The target is protein-L-isoaspartate O-methyltransferase from Gammaproteobacteria.

Target sequence: MVETLLEGQLPEKVLEVGTGCGYQTAILSKLVKRVYSIERIEALLAKARERFRALKCRNIRAKYGDGNRGWPEHAPYDGIIVSAAPMGVPAQLLEQLQVNGKLIIPVGRSGEQQLLSIFRTEDGFEEKRLDWVSFVPMIEGVG

Starting minibinder sequence: SLSSYARAVLALMKIFAKDPEVAPAEFYNTALSFINLLKRSGGNKKEFEFLIKRAKKYRNDKKLKKSQRKAFQKVVKALKKRMRQ

Backbone model:
């Protein structure tokens, strides 16, 4: 997933939806200029922040929040990566994507999820279907 | 200077070495993806040799868990295979 986002020209400003344990976030922080990361589960975010501090990651902004809404205050993003599977692509994430930016997102129900690469053009969006995948469901709100 | 993909492999190794809670399989699979990208992008022999040397250091580091050292040995093998192709 991260490798798909980074294929070709490296993005500078990346939004990650689903901080989780912070491992992917820390990898991104070593490869791009700025990482914004959203986690809906406060306990997971707290543990991830401990990891960022221990690894001295200084280019990460992480917040407790609903990933479906993105993070419009820092939009647009050169890349967006989503680590949970919604039933469809959230419109707010598409709106927050920079022209020539990529959104990497798994979509579908459990057992039937396909990873999508969505590229923003001047006139709209181009979608590529990638591998079949298995991610946790993307849940609205915080928990 | 190292290419983006070589820097990615180096970063993965450094993070994994410092964080024993990272699953060795997750580390290896991600590293292999970037090693393949490095090869396809025309990564030079010196970049592969540098990464092999670094991976061998971690493989031989007695401060790391046996499972971590085994994962680094897998990285060494993958790097050598791609350098020879």
């Amino acid at each position: 997933m991260v490798e798909t986002l980074l294929e070709g020209q490296l993005p500078e400003k990346v939004l990650e939806v689903g901080t989780g344990c912070g491992y992917q976030t820390a990898i991104l922080s070593k490869l791009v200029k700025r990482v914004y990361s959203i986690e809906r589960i406060e306990a997971l975010l707290a543990k991830a922040r401990e990891r960022f501090r221990a690894l001295k990651c200084r280019n990460i902004r992480a917040k407790y929040g609903d990933g479906n809404r993105g993070w419009p205050e820092h939009a647009p993003y050169d890349g967006i990566i989503v680590s949970a599977a919604p039933m469809g692509v959230p419109a707010q994430l598409l709106e927050q994507l920079q022209v020539n930016g990529k959104l990497i997102i798994p979509v579908g129900r459990s057992g039937e999820q396909q990873l999508l690469s969505i590229f923003r053009t001047e006139d709209g969006f181009e979608e590529k279907r990638l591998d079949w995948v298995s991610f946790v469901p993307m849940i609205e709100g915080v928990g | 200077s190292l290419s983006s993909y070589a820097r990615a492999v180096l970063a993965l190794m450094k993070i994994f070495a410092k964080d024993p809670e990272v699953a060795p399989a997750e580390f290896y699979n991600t590293a292999l993806s970037f090693i393949n990208l490095l090869k396809r992008s025309g990564g030079n022999k010196k970049e592969f040799e540098f990464l092999i040397k670094r991976a061998k250091k971690y493989r031989n580091d007695k401060k790391l868990k046996k499972s971590q050292r085994k994962a680094f040995q897998k990285v060494v093998k993958a790097l050598k295979k791609r350098m020879r192709q």

All structures and binding effects described here are computed predictions, and nothing has been measured.

## Mutant 1

Q: What happens when the binder's Leu12 changes to Phe and its Glu26 to Arg?

A: The mutant is expected to be a weaker binder, so the starting design remains the parent, the best design so far. There, Leu12 in helix 1 rests against target Ile27, and Glu26 in helix 2 against target Tyr23. The mutant cannot be placed reliably on the target. The larger ring may crowd the interface, but the charge reversal could also contribute.

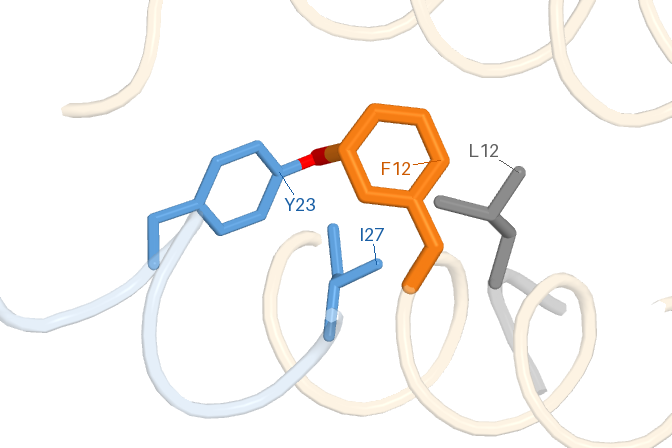
Binder Leu12 to Phe, with the old side chain in gray, the new one in orange and target Tyr23 and Ile27 in blue. Here and below, any dashes link polar atoms that lie close in one sampled model; only those that persist from model to model count as bonds in the text.

## Mutant 2

Q: How does the binder fare with Val22 to Ile and Phe27 to Ala?

A: It comes out about level in the prediction, and the parent stays. In the binder's loop, the longer Ile22 keeps valine's contact with target Tyr23 and also reaches Arg51. Phe27 in helix 2 only grazes that tyrosine, whereas Ala27 and Thr30 now lie against it and the Leu12 backbone hydrogen-bonds to it. Contacts lost at binder Ser4, Tyr5 and Ile15 may offset these gains.

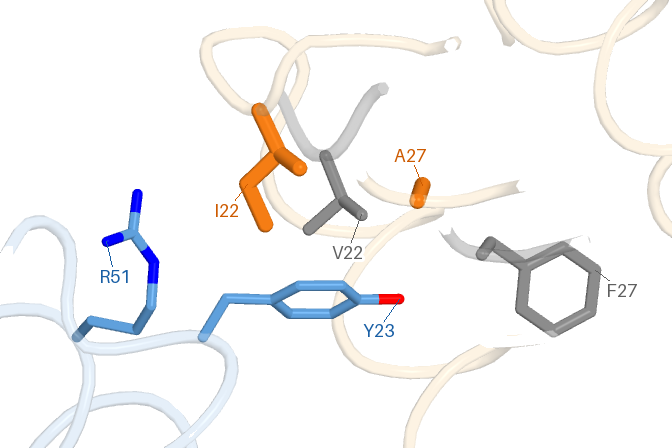
Binder Val22 to Ile and Phe27 to Ala, with target Tyr23 and Arg51.

## Mutant 3

Q: What do Arg7 to Tyr and Phe27 to Asp do to the binder?

A: They put it far behind in the prediction and are dropped. In the parent, Arg7 in helix 1 only brushes target Leu10, Lys30 and Leu31, as Phe27 does Tyr23. No dependable complex emerges for the mutant, so contacts do not explain the loss. A carboxylate may be costly in a partly buried spot where alanine seems tolerated.

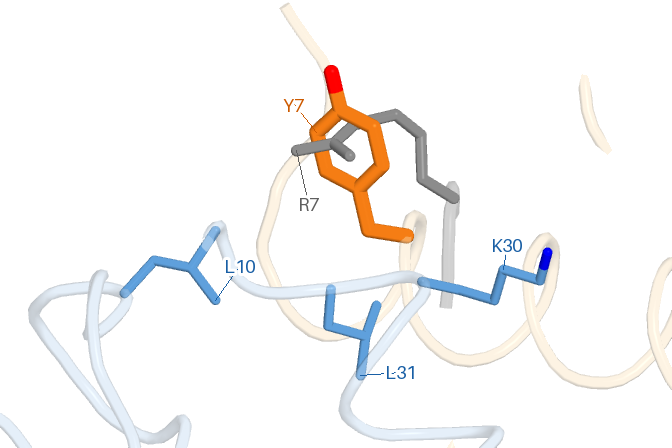
Binder Arg7 to Tyr, with target Leu10, Lys30 and Leu31.

## Mutant 4

Q: What if binder Arg7 changes to Glu and Ser33 to Lys?

A: Predicted binding is about the same, and neither mutation is kept. Glu7 settles against the oppositely charged target Lys30, while Lys33 in helix 2 loses most of serine's contact with target Glu3. The binder shifts, bringing its Tyr5 and Phe34 onto target Leu31 but taking Ser4 off target Leu10, in what looks like an even trade.

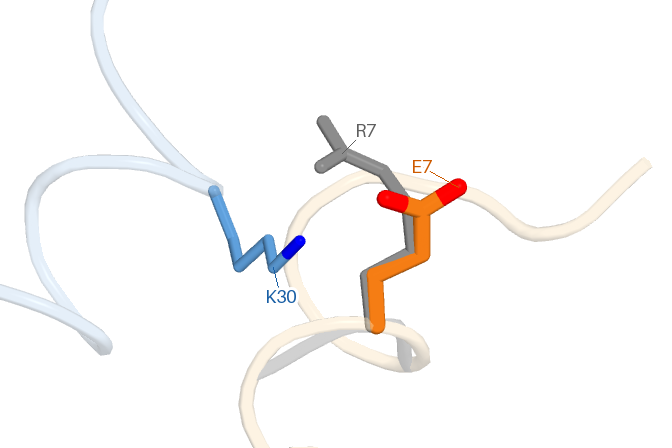
Binder Arg7 to Glu beside target Lys30, with the old binder laid onto the new pose.

## Mutant 5

Q: How does the binder respond to Val22 to Tyr with Phe34 to Asp?

A: Weaker binding is expected, so the parent stands. Its Val22 touches target Tyr23, and its Phe34 in helix 2 covers target Val2, Glu3 and Leu6. The mutant has no trustworthy placement. Aspartate would leave that largely hydrophobic patch uncovered and put a like charge near Glu3, a plausible cause, though the bulkier Tyr22 may share the blame.

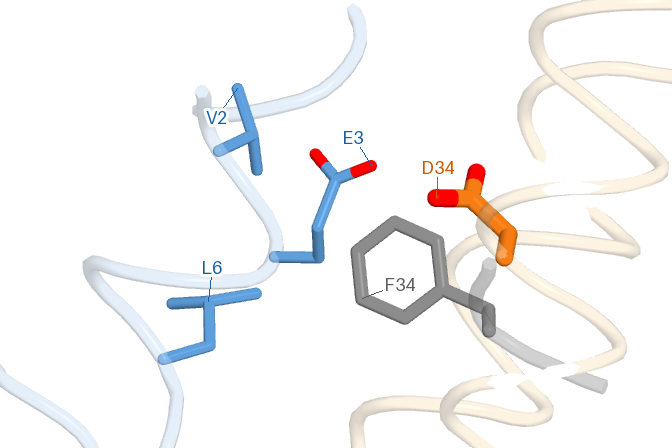
Binder Phe34 to Asp, with target Val2, Glu3 and Leu6.

## Mutant 6

Q: What comes of Tyr5 to Phe and Lys18 to Gln, both in the binder's first helix?

A: The prediction is essentially unchanged, and the parent is retained. Lacking the hydroxyl, Phe5 gives up the hydrogen bond to the backbone of target Gly8 and only skims Leu6. Gln18 loses most of lysine's contact with target Leu55. Neither original interaction appears essential.

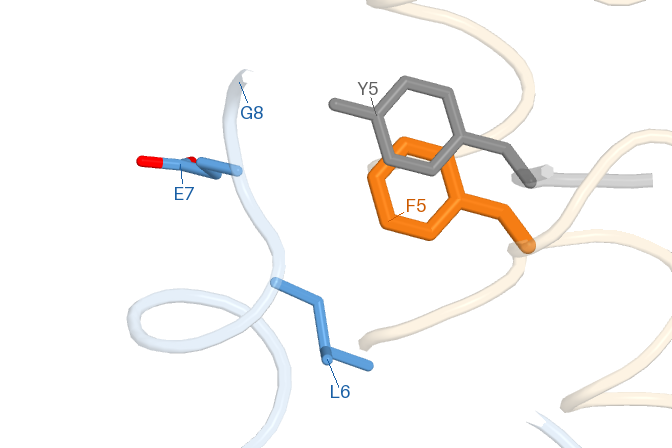
Binder Tyr5 to Phe, with target Leu6, Glu7 and Gly8.

## Mutant 7

Q: Where do Ile15 to Arg and Phe34 to Gln leave the binder?

A: It comes out far behind in the prediction, and both are discarded. The parent's Ile15 in helix 1 nestles among target Tyr23, Ala26 and Ile27, while Phe34 covers target Val2, Glu3 and Leu6. With both made polar, no reliable binding arrangement is found. Lost hydrophobic packing is the likely reason, although the two effects cannot be separated.

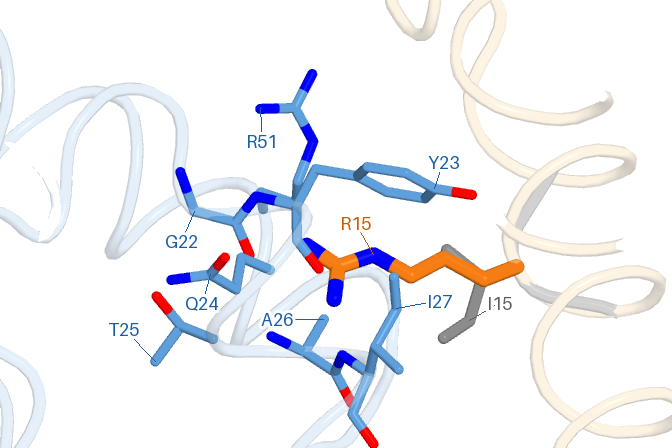
Binder Ile15 to Arg, laid onto the parent's pose, with target residues including Tyr23, Ala26, Ile27 and Arg51.

## Mutant 8

Q: What about Phe27 to Tyr and Phe34 to Lys in the binder's second helix?

A: This is expected to be a much weaker binder, and the parent stays. Its position on the target is uncertain. Tyr27 adds just a hydroxyl near target Tyr23, whereas Lys34 replaces the ring on target Val2, Glu3 and Leu6 with a charged chain. Asp, Gln and Lys at position 34 all accompany predicted losses, suggesting that the ring matters, though each comes with another mutation.

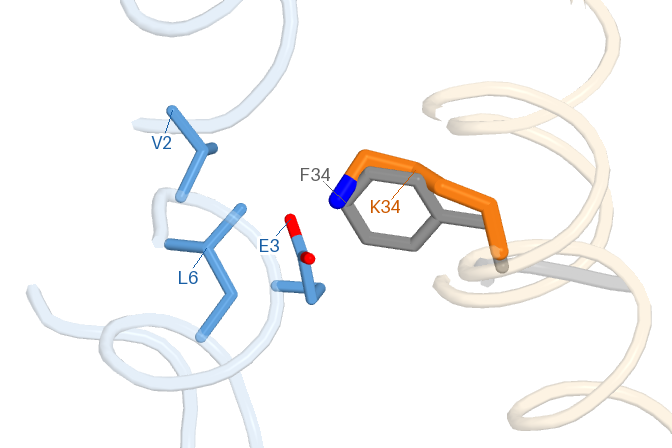
Binder Phe34 to Lys, laid onto the parent's pose, with target Val2, Glu3 and Leu6.

## Mutant 9

Q: What does binder Leu12 to Ser do on its own?

A: The mutant is expected to be a much stronger binder and becomes the parent. Where leucine presses on target Ile27, Ser12 hydrogen-bonds through its backbone to target Tyr23. In helix 2, binder Thr30, Phe34 and Leu37 gain contacts with target Tyr23, Ile27 and Glu3, respectively.

The small side chain probably lets both helices seat better, which fits the setback in the mutant carrying Phe12. Most of these contacts also appear in mutant 2 without a benefit, so relief of crowding may matter more than any one of them.

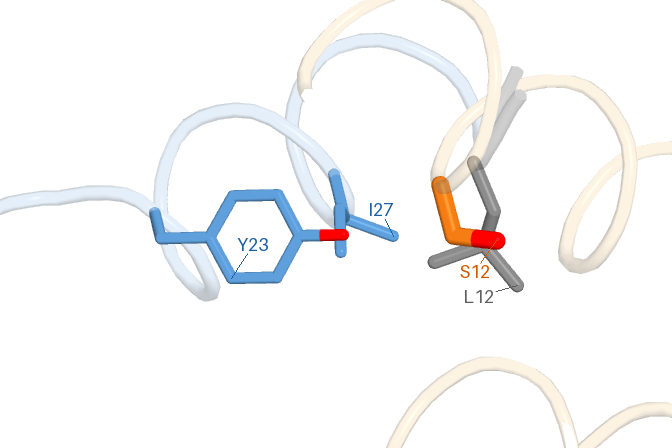
Binder Leu12 to Ser, with target Tyr23 and Ile27.

## Mutant 10

Q: How does Ile15 to Tyr affect the binder?

A: It is predicted to bind about as well as the parent, which keeps Ile15. Tyrosine touches the same target residues, Tyr23, Ala26, Ile27 and Leu55, and adds Lys30, while other contacts come and go. The site seems to accept an aromatic ring without rewarding the extra size.

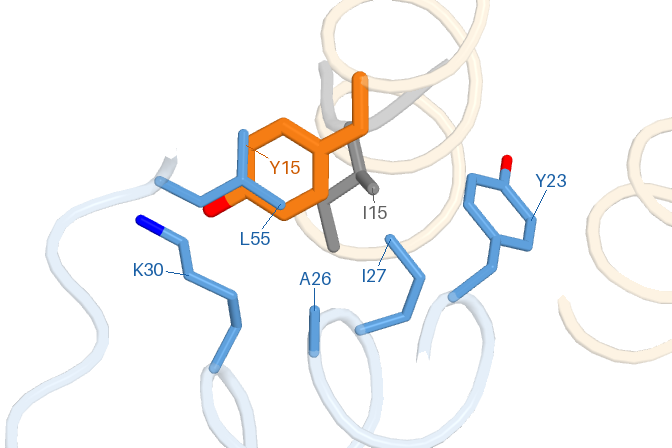
Binder Ile15 to Tyr, with target Tyr23, Ala26, Ile27, Lys30 and Leu55.

## Mutant 11

Q: What follows from Ser4 to Tyr and Ala8 to Met in the binder's first helix?

A: The pair comes out behind in the prediction and is set aside. Tyr4 keeps serine's contact with target Leu10, leans on Leu31 and hydrogen-bonds to that residue's backbone. Met8 extends beyond alanine's contact with target Leu31 to Glu3 and Leu6. The added contacts do not explain the result, but binder Ala11 leaves target Lys30, hinting that the bulk props the helix away.

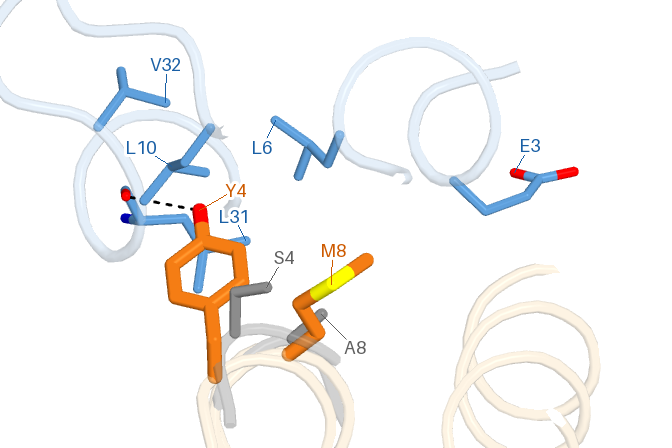
Binder Ser4 to Tyr and Ala8 to Met, with target Glu3, Leu6, Leu10, Leu31 and Val32.

## Mutant 12

Q: What happens when binder Val22 to Ile is paired with Ser33 to Arg?

A: Stronger binding is expected, and both mutations pass into the parent. Ile22 again adds target Arg51 to its contact with Tyr23. Arg33 lies against target Glu3 as serine does, and its positive charge may help, although no salt bridge is seen. Ile22 also occurs in the neutral mutant 2, and neither mutation can be credited alone.

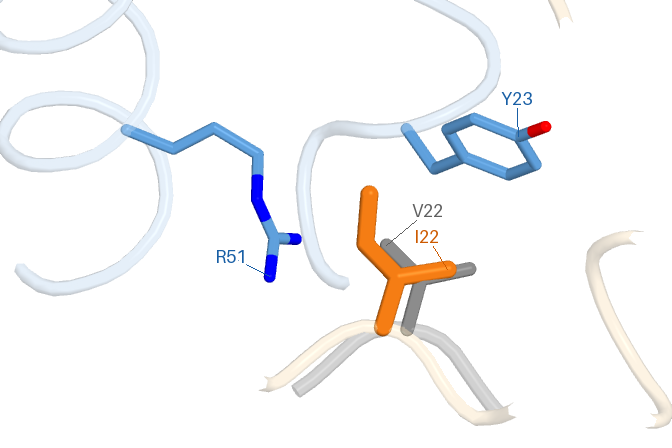
Binder Val22 to Ile, with target Tyr23 and Arg51.

## Mutant 13

Q: How does the binder fare with Ser4 to Ile and Leu37 to Ala?

A: It comes out ahead in the prediction and takes over as parent. Ser4 touches only target Leu10, while Ile4 meets Leu6, Leu10 and Leu31, a cluster well suited to a branched hydrocarbon. In helix 2, Ala37 gives up most of leucine's contact with target Glu3 and Glu7, and binder Arg40 loses its salt bridge to Glu7. Binder Tyr5 moves its hydrogen bond from the backbone of target Gly8 to that of Glu3. Better packing at position 4, extra room at 37, or both could be responsible.

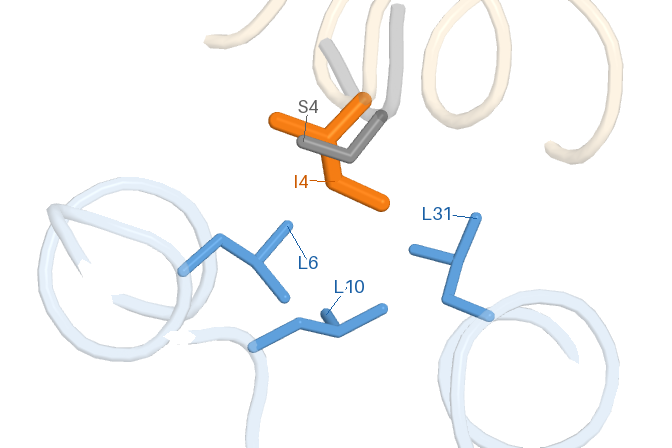
Binder Ser4 to Ile, with target Leu6, Leu10 and Leu31.

## Mutant 14

Q: What if binder Asp19 changes to Trp and Glu26 to Leu?

A: The prediction shows no real difference, so the parent stands. In the loop, Trp19 trades aspartate's salt bridge with target Arg51 for packing across Cys21, Gly22, Tyr23, Arg51 and Leu55. Binder Glu21 picks up a salt bridge to Arg51, while Ile22 loses touch with it. Leu26 lies on target Tyr23 as glutamate does. These exchanges may cancel out.

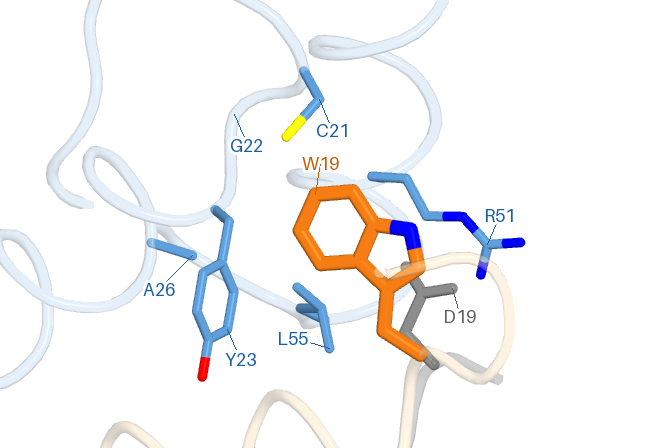
Binder Asp19 to Trp, with target residues including Cys21, Tyr23, Arg51 and Leu55.

## Mutant 15

Q: What do Tyr5 to Phe and Tyr28 to Phe do to the binder?

A: They leave expected binding about where it is and are not adopted. Phe5 loses the hydrogen bond to the backbone of target Glu3, but still rests on Glu3 and Leu6 and also touches Glu7. The hydroxyl again looks dispensable. Position 28 in helix 2 makes no lasting contact with the target in either form.

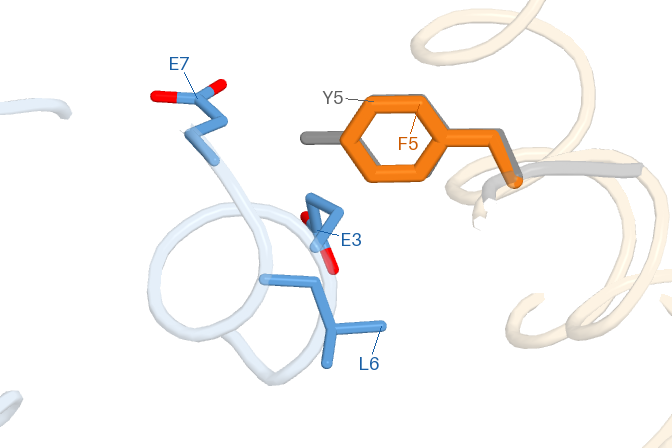
Binder Tyr5 to Phe, with target Glu3, Leu6 and Glu7.

## Mutant 16

Q: How does the binder respond to Glu26 to Thr and Phe48 to Tyr?

A: It roughly ties in the prediction, and the parent stays. Thr26 preserves glutamate's contact with target Tyr23, suggesting that the negative charge is unnecessary. Position 48 in helix 3 has no steady partner on the target with either ring.

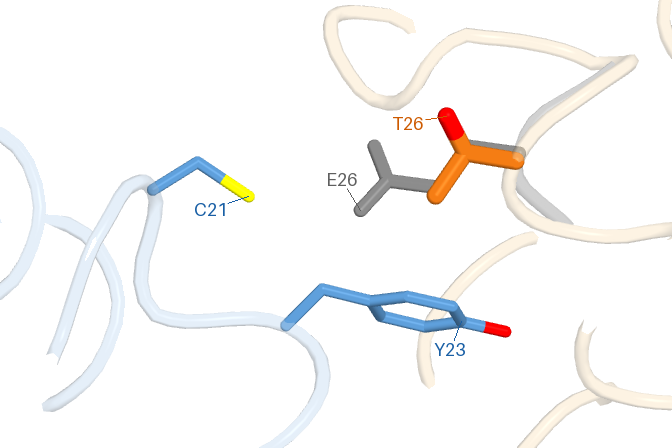
Binder Glu26 to Thr, with target Cys21 and Tyr23.

## Mutant 17

Q: What comes of binder Glu26 to Lys with Arg40 to Pro?

A: Binding is expected to be much the same, and neither is carried forward. Despite the reversed charge, Lys26 stays on target Tyr23 and also reaches Cys21. Neither Arg40 nor Pro40 holds a contact with the target. Proline can disrupt a helix, but no net cost shows with it here in helix 2.

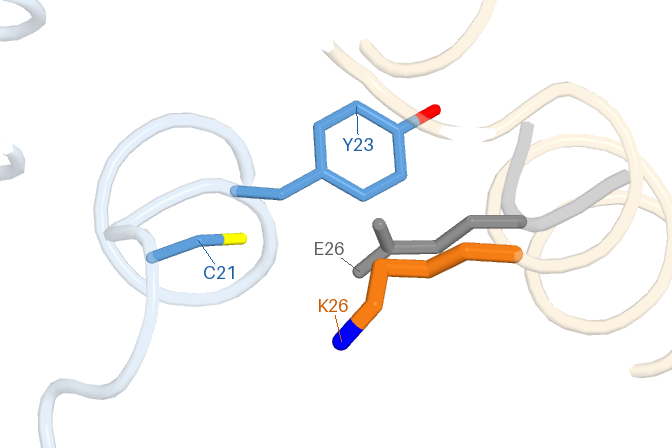
Binder Glu26 to Lys, with target Cys21 and Tyr23.

## The overall picture

Q: Which design ranks highest?

A: Mutant 13 does, and it is expected to be a much stronger binder than the start, with a confidently modelled interface. It carries Ser4 to Ile, Leu12 to Ser, Val22 to Ile, Ser33 to Arg and Leu37 to Ala.

Its sequence: SLSIYARAVLASMKIFAKDPEIAPAEFYNTALRFINALKRSGGNKKEFEFLIKRAKKYRNDKKLKKSQRKAFQKVVKALKKRMRQ

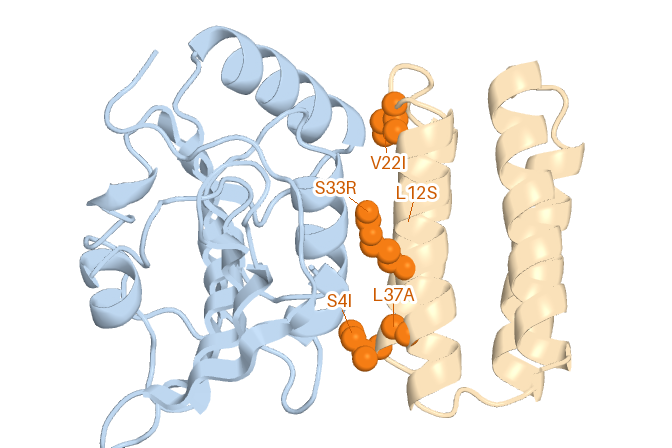
The whole final complex, with the target in pale blue, the binder in pale orange and side chains that differ from the start as orange spheres.

Q: What does this target want from a binder?

A: The predictions favor hydrophobic side chains of fitting size on two neighbouring target helices. Binder Ile4 meets target Leu6, Leu10 and Leu31, and a Tyr or Phe ring at position 5 lies on target Glu3 and Leu6. Binder Phe34 covers target Val2, Glu3 and Ile27, while Ile or Tyr at 15 fills the site around target Tyr23, Ala26, Ile27 and Leu55.

The clearest preference is for a small residue at binder position 12, where serine alone brings a large predicted gain. Ile22 by target Tyr23 and Arg51 is favored together with Arg33 by target Glu3, as is Ala37 together with Ile4. Binder position 26 accepts varied chemistry.

On the evidence of paired mutations, the predictions argue against charged or strongly polar residues at binder positions 15 and 34, aspartate at 27, a large ring at 12, and bulky residues at 4 and 8 together.